Editing an 80-residue minibinder against a nuclear transport factor 2 family protein

Target, a Terrabacteria group protein or possibly one domain of it: MSSSESSPRSTSASGLSDIEVVEALGREFFQALDARDPRRLRHTLAANATFRGLPHHAPIRPADEIVAWFGTVVSSYPNAHWDVTDVIATSDRAAVQFVIREYSARYGREIISEQLVMIRVAAGKIVSIVGYYDTAEFHRVFWDGQ

Starting binder: GYTEEEKKKNFETMLKILVRQLKEPAKEVKEKHPENLEEKVKEIALETLKEIEAMFFSPIEDIEETADELKERLIEEVEN

Structure prediction before any mutation:
Amino acid sequence: MSSSESSPRSTSASGLSDIEVVEALGREFFQALDARDPRRLRHTLAANATFRGLPHHAPIRPADEIVAWFGTVVSSYPNAHWDVTDVIATSDRAAVQFVIREYSARYGREIISEQLVMIRVAAGKIVSIVGYYDTAEFHRVFWDGQ
Amino acid sequence: GYTEEEKKKNFETMLKILVRQLKEPAKEVKEKHPENLEEKVKEIALETLKEIEAMFFSPIEDIEETADELKERLIEEVEN
């Protein structure tokens, strides 16, 4: 009867659902960051993407400035690593839980921070990132040890 | 990895971003506390840099010097 009449739309030709694309983008952002690979990092972002990591300030934009921002940090801390531990994704956003790990020669131990970002995705690219982290944990580890 | 030239360029971009983000708070300090402008702008700069340390869970080795540079740029921005 009619087994072959219509081709799938171009979006279905990728073989990935929207949720799988969103999850993969959330993971790839941190993998590119951890690899210190600014071209991979930039590729995850829409050109007009925004990043809000400082909750009381305007977001950082556009994508090229986001890449420079993260580039300053990761190049200053070559021993820091970002490890994604969970992703909860919908078709257009994800919560990405991760751990920052860094061996600190100053303190003689590995320093670990659990954090979360919320990303929004459109047209296969990250369009916004909002970061959530615990400032009191950093103060106890680094400032109280002075 | 990153070359020394790339690191310098990225750092300058970070400072430019921070000036853009903090110029309105610095203008508010000038309006409300002009007698304490340098001190309060330095406090804002340092507080913001500490948030960045927490965001990346990594200490900024030159944080006092970076805060002074950010303060100087912010004061120049609001005094023009």
């Amino acid at each position: 009867m009619s087994s072959s009449e219509s081709s799938p739309r171009s979006t279905s030709a990728s073989g990935l659902s929207d949720i799988e694309v969103v999850e993969a983008l959330g993971r790839e952002f941190f993998q590119a960051l951890d690899a210190r690979d600014p071209r991979r990092l930039r590729h995850t972002l829409a050109a007009n993407a925004t990043f809000r990591g400082l909750p009381h300030h305007a977001p950082i934009r556009p994508a090229d400035e986001i890449v420079a921002w993260f580039g300053t940090v990761v190049s200053s801390y070559p021993n820091a690593h970002w490890d994604v531990t969970d992703v909860i994704a919908t078709s257009d956003r994800a919560a990405v839980q991760f751990v920052i790990r860094e061996y600190s020669a100053r303190y003689g131990r590995e320093i670990i921070s659990e954090q979360l970002v919320m990303i929004r995705v459109a047209a296969g690219k990250i369009v916004s990132i909002v970061g959530y982290y615990d400032t009191a944990e950093f103060h106890r580890v680094f400032w109280d040890g002075q | 990895g990153y070359t020394e030239e790339e690191k310098k360029k990225n750092f300058e971009t970070m400072l430019k971003i921070l000036v853009r983000q903090l110029k309105e708070p610095a203008k508010e300090v000038k309006e409300k506390h002009p007698e304490n402008l340098e001190e309060k702008v330095k406090e804002i700069a340092l507080e913001t840099l500490k948030e960045i340390e927490a965001m990346f869970f990594s200490p900024i080795e030159d944080i006092e010097e970076t805060a002074d540079e950010l303060k100087e740029r912010l004061i120049e921005e609001v005094e023009n």

The binder's first helix lay along the target helix carrying E65, A68, W69 and T72. Its second helix and the following loop reached a largely aromatic region around target F51, Y77, Y133, F138 and F142. All structures and binding outcomes here were computed, not measured. Each design was built on the best design so far and compared with it.

1. Y2E+M55Y was predicted to be very harmful and was dropped. Binder Y2 had rested against target R36, P38, G71 and V74, while M55 had sat among target F51, G53 and Y133. The variant could not be placed reliably, so either the lost ring at 2 or the added bulk at 55 could have been responsible.

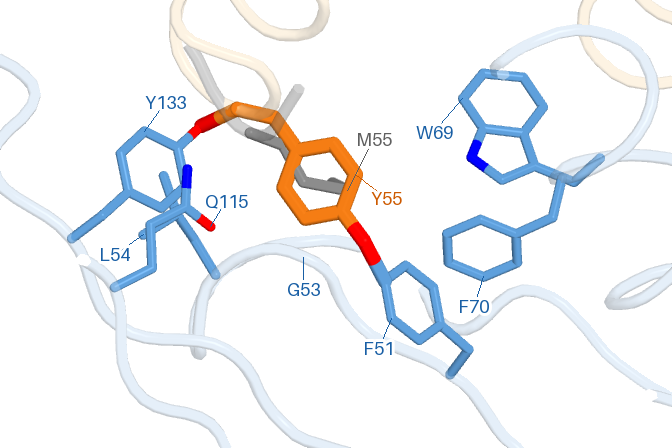
M55Y near target F51, G53 and Y133, with the old side chain in gray, the new one in orange and target residues in blue. Only one of the repeated predictions is pictured each time, with dashes for its possible hydrogen bonds; some don't hold up in repeat predictions, and the text doesn't count them.

2. I17Q lowered predicted affinity sharply and was discarded. Binder I17 had nestled against target I60, E65 and W69, and with glutamine no dependable binding arrangement emerged. This single edit suggests that the patch needs a nonpolar partner, since a buried amide gives up water without necessarily finding new hydrogen bonds.

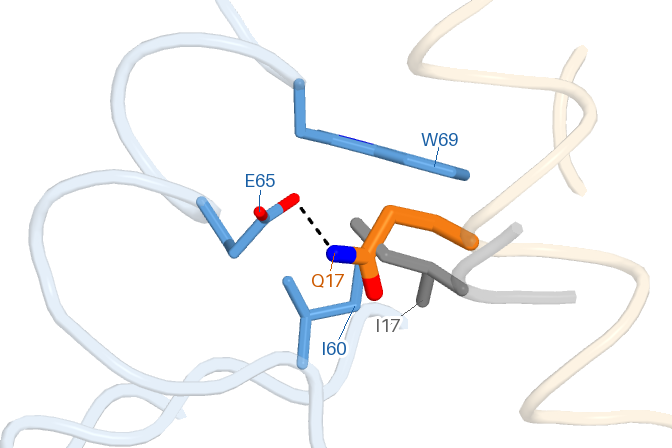
I17Q beside target I60, E65 and W69.

3. M14F raised computed binding and was carried forward. Both side chains touched target W69 and T72, and binder N10 actually lost some contact with T72. The gain probably came from a better fit to the same partners, with a flat, rigid ring against tryptophan in place of a flexible chain.

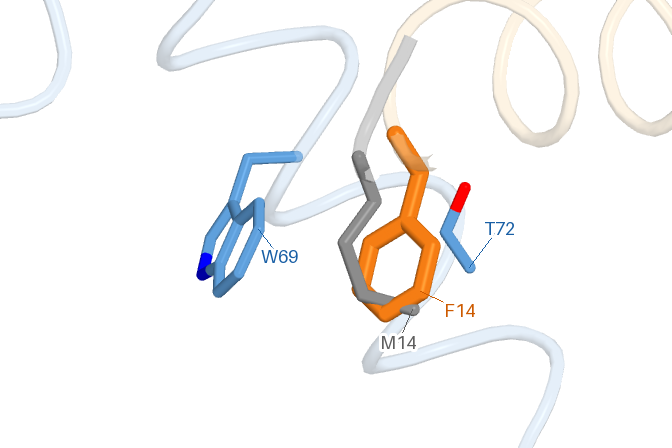
M14F beside target W69 and T72.

4. N10R+F14L+F56L had a strongly negative predicted effect and was not kept. Binder N10 had hydrogen-bonded to target T72 through a backbone group, F14 had covered W69, and F56 had met target F70, V73, Y77 and W82. The new complex was too uncertain to interpret. Removing two aromatic rings may have hurt, but so may the long, charged arginine.

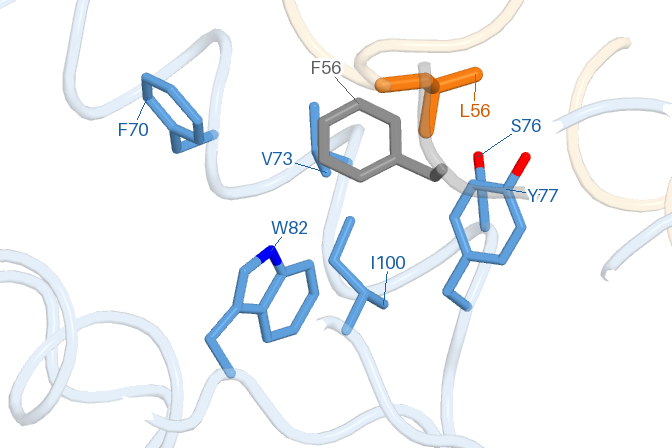
F56L among target F70, V73, Y77 and W82.

5. With Y2K+R20M+M55F, computed binding fell steeply, and the edits were dropped. They removed the binder's tyrosine near target P38, broke up the charge pair between binder R20 and target E65, and put a rigid ring where methionine had fitted beside target G53. No trustworthy placement resulted, and the three effects could not be separated.

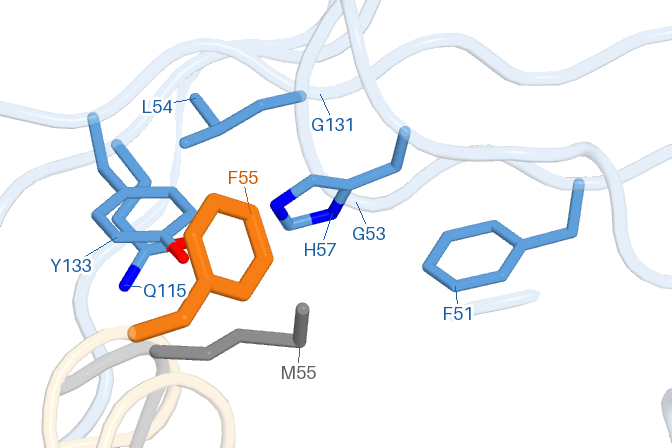
M55F, laid onto the earlier design's pose, near target F51, G53 and Y133.

6. E51A+P59Q was predicted to be harmful and was set aside. Binder position 51 only grazed the target before and after, and Q59 touched target F142 just as proline had. The contacts do not explain the loss, though proline may have helped hold the loop in shape.

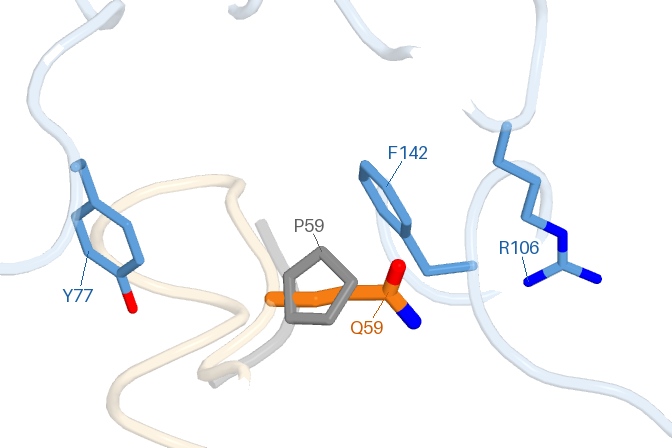
P59Q near target Y77, R106 and F142.

7. I52V+S58A gave higher predicted affinity, and both edits were kept. Binder V52 still met target W69 and added L54. A58 stayed against target Y77 but gave up serine's hydrogen bonds to Y77 and E102. Binder M55 and F56 also reached W69, so the smaller side chains may have let this segment settle more snugly.

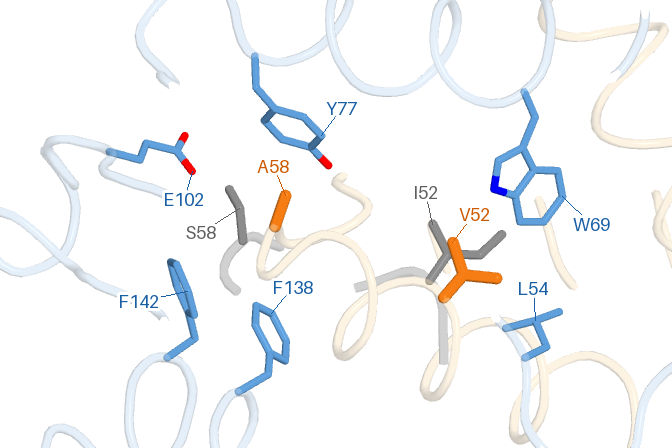
S58A and I52V with target L54, W69, Y77 and E102.

8. Y2M+K7M+L18F was predicted to be very harmful, so it went no further. Of the target residues that binder Y2 had covered (R36, P38, G71, V74 and S75), methionine retained only S75. M7 lost lysine's contact with S75, while F18 met target W69 as leucine had. A loosened binder N-terminus is a plausible cause, although crowding by F18 cannot be excluded.

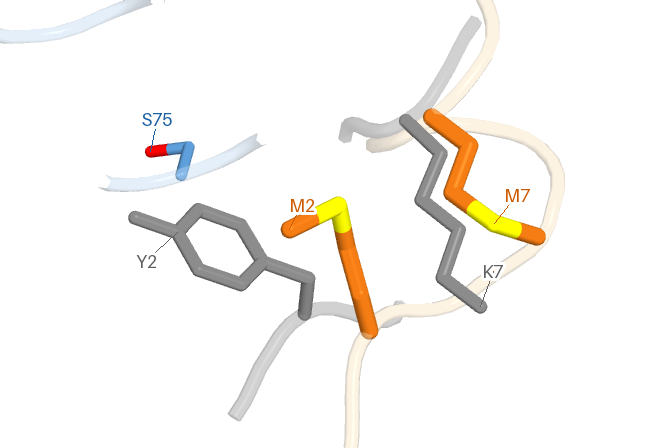
Y2M and K7M near target S75, with the old binder laid onto the new pose.

9. E51M lowered computed binding and was rejected. Binder E51 had only brushed target L54, P55, H57 and Y133, whereas methionine made firmer contact with L54 and P55. More nonpolar contact was therefore not enough. Glutamate may suit this edge because it stays hydrated and can accept a hydrogen bond from H57.

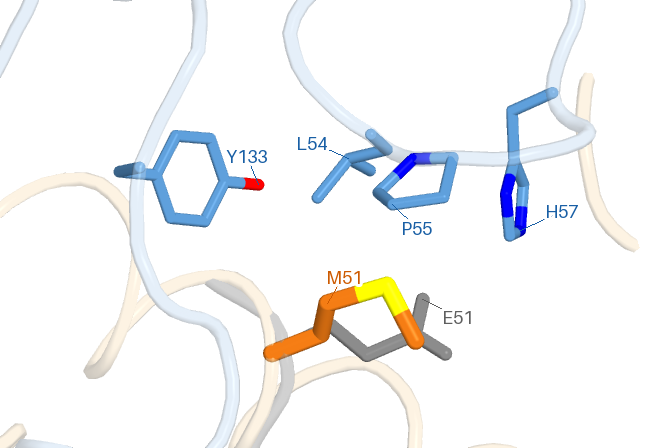
E51M near target L54, P55, H57 and Y133.

10. F57P+A58S+T66I had a positive predicted effect and became the best design so far. Binder F57 had spread over target I111 to S113, E137, F138, V141 and F142; proline instead tucked against target Y77, A80, W82, I100 and E102. The restored binder S58 formed a backbone hydrogen bond with Y77 and touched F142, and binder P59 gained target R106 and Y107. Position 66 stayed off the interface. Proline restricts the backbone and plausibly reorganized the loop, though the three edits share the credit.

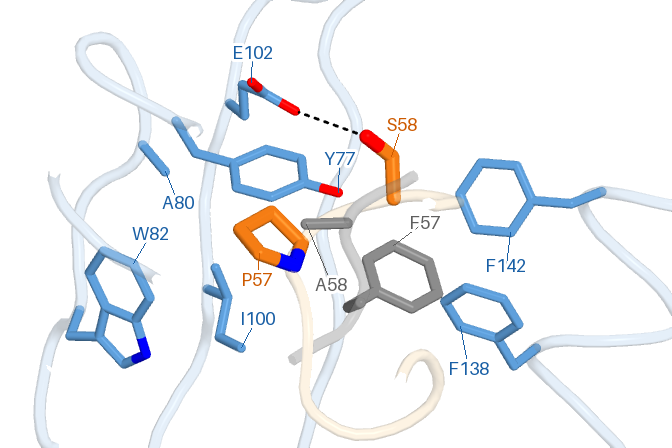
F57P and A58S among target Y77, W82, I100, E102 and F142.

11. For A54L+F56M+P59E, predicted affinity was lower, and none of the edits was retained. The binder shifted on the target. L54 left alanine's place against target T135 and F138, M56 traded target V73 for E102 while keeping Y77, and E59 lost proline's hold on target Y77, R106, Y107, F138 and F142. Extra bulk at 54 or charge at 59 could have displaced the loop.

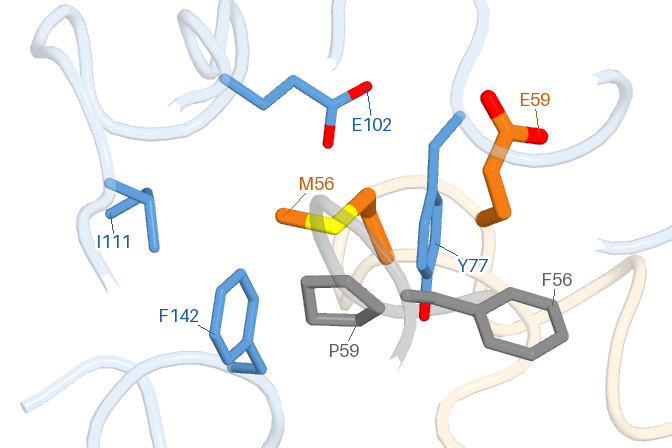
F56M and P59E near target Y77, E102 and F142, with the old binder laid onto the new pose.

12. N10T+E53D+M55H sent computed binding far down and was dropped. Binder T10 preserved the backbone hydrogen bond with target T72, and D53 exchanged contact with target F138 for a hydrogen bond to W143. Where binder M55 had met target F51, G53, W69 and Y133, histidine merely skimmed G53. Vacating that aromatic pocket seems the likeliest cause.

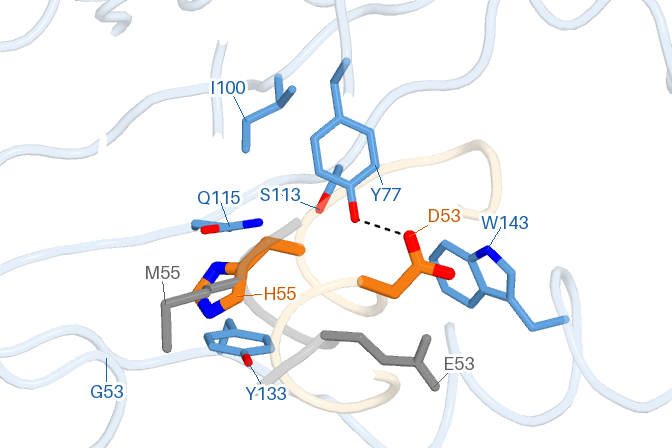
M55H and E53D with target G53, Y133 and W143.

13. The predicted effect of F11I+P57F was strongly negative, and the pair was discarded. Binder I11 kept the backbone hydrogen bond with target T72. F57 returned to the surface around target I111 and F138, leaving the W82 pocket, and binder P59 lost its bond with target R106. This undid much of the loop arrangement from design 10, although F11I may have contributed too.

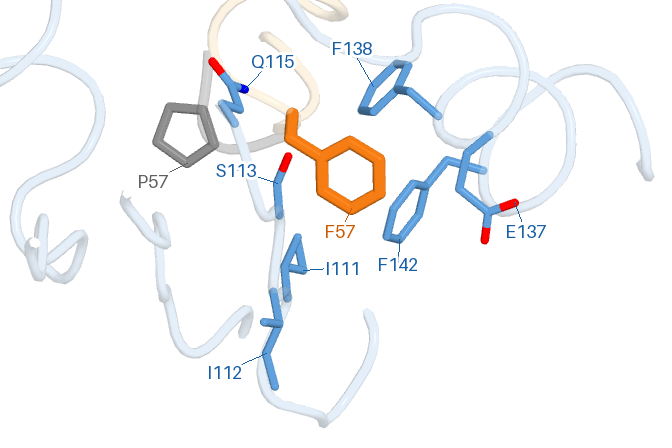
P57F near target I111, S113, F138 and F142.

14. P57Y was predicted to be harmful, and proline stayed. Like phenylalanine, tyrosine lay on target I111 to S113, F138 and F142 instead of against W82 and I100. The bond between binder P59 and target R106 disappeared again. As a lone edit, this was the clearest evidence that the loop favored proline over a large ring.

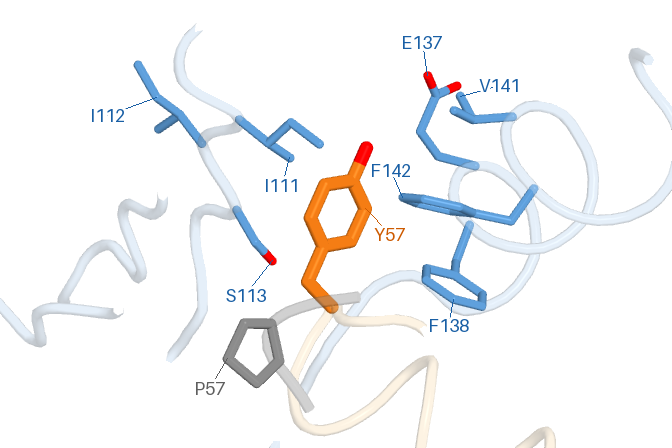
P57Y near target I111, S113, F138 and F142.

15. F14L+M55R+E61I gave much lower predicted affinity and was abandoned. It took the binder's ring away from target W69 and T72, put a charge at the pocket lined by target F51 and Y133, and replaced a loop glutamate that had only grazed target R106. No credible complex was obtained. The first two edits are the more likely causes, given their closer contact with the target.

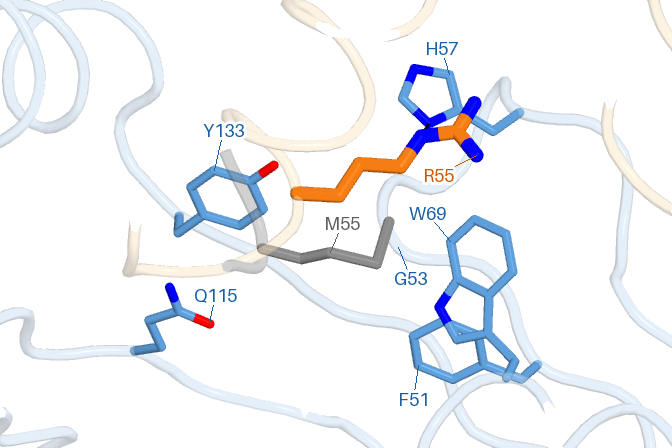
M55R near target F51, W69 and Y133.

16. With E53I+S58F, computed binding went down, and neither edit was kept. Binder I53 touched target Y77 instead of F138. F58 retained the backbone hydrogen bond with Y77 but lay against Y77 and I111 instead of F142. Binder P57 lost target Y77 and A80, suggesting that the larger neighbor pushed it partly out of its pocket.

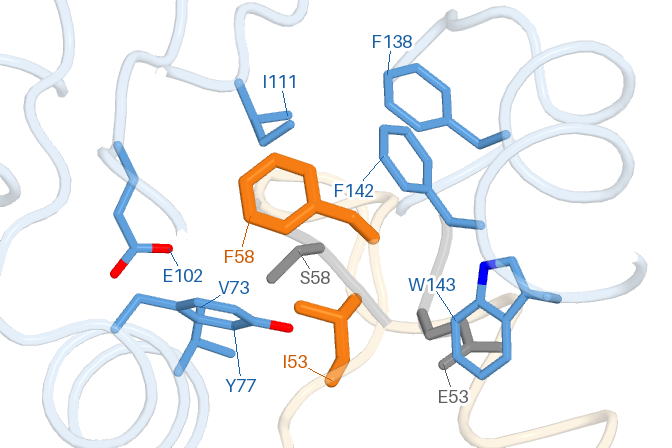
S58F and E53I near target Y77, I111, F138 and F142.

The best overall was design 10, with far higher predicted affinity than the start. Since position 58 had returned to serine, its net edits were M14F+I52V+F57P+T66I.

Final binder: GYTEEEKKKNFETFLKILVRQLKEPAKEVKEKHPENLEEKVKEIALETLKEVEAMFPSPIEDIEEIADELKERLIEEVEN

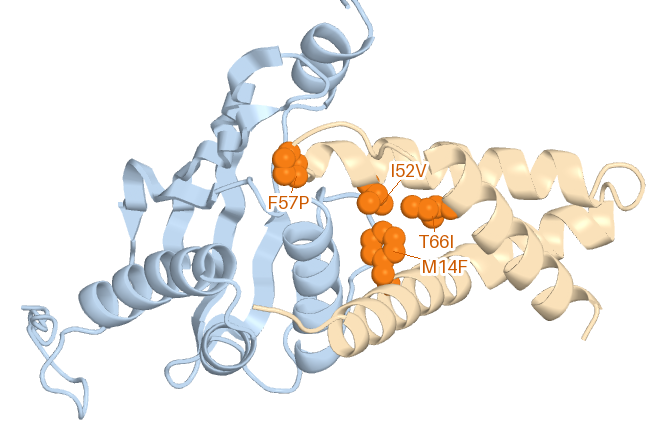
The whole final complex, with the target in pale blue, the binder in pale orange and side chains that differ from the start as orange spheres.

On the binder's first helix, the predictions favor nonpolar cover for target W69: phenylalanine at 14 and isoleucine, not glutamine, at 17. Binder Y2 against target P38 and R20 paired with target E65 also look worth keeping, though neither was edited alone.

On the second helix, the predictions favor glutamate over methionine at 51, which hydrogen-bonded to target H57 in the final model. Compact V52 and A54 accompanied the best result, as did flexible, nonpolar M55 among the target's aromatic rings. Every design with an aromatic, polar or charged residue at 55 was predicted to bind much more weakly, always alongside other edits.

In the binder's loop, the predictions favor F56 against target V73 and Y77, P57 against target W82 and I100, a small residue at 58, and P59 against target Y107 and F142. They argue against large rings at 57 or 58, and against adding hydrophobic bulk simply to gain contact.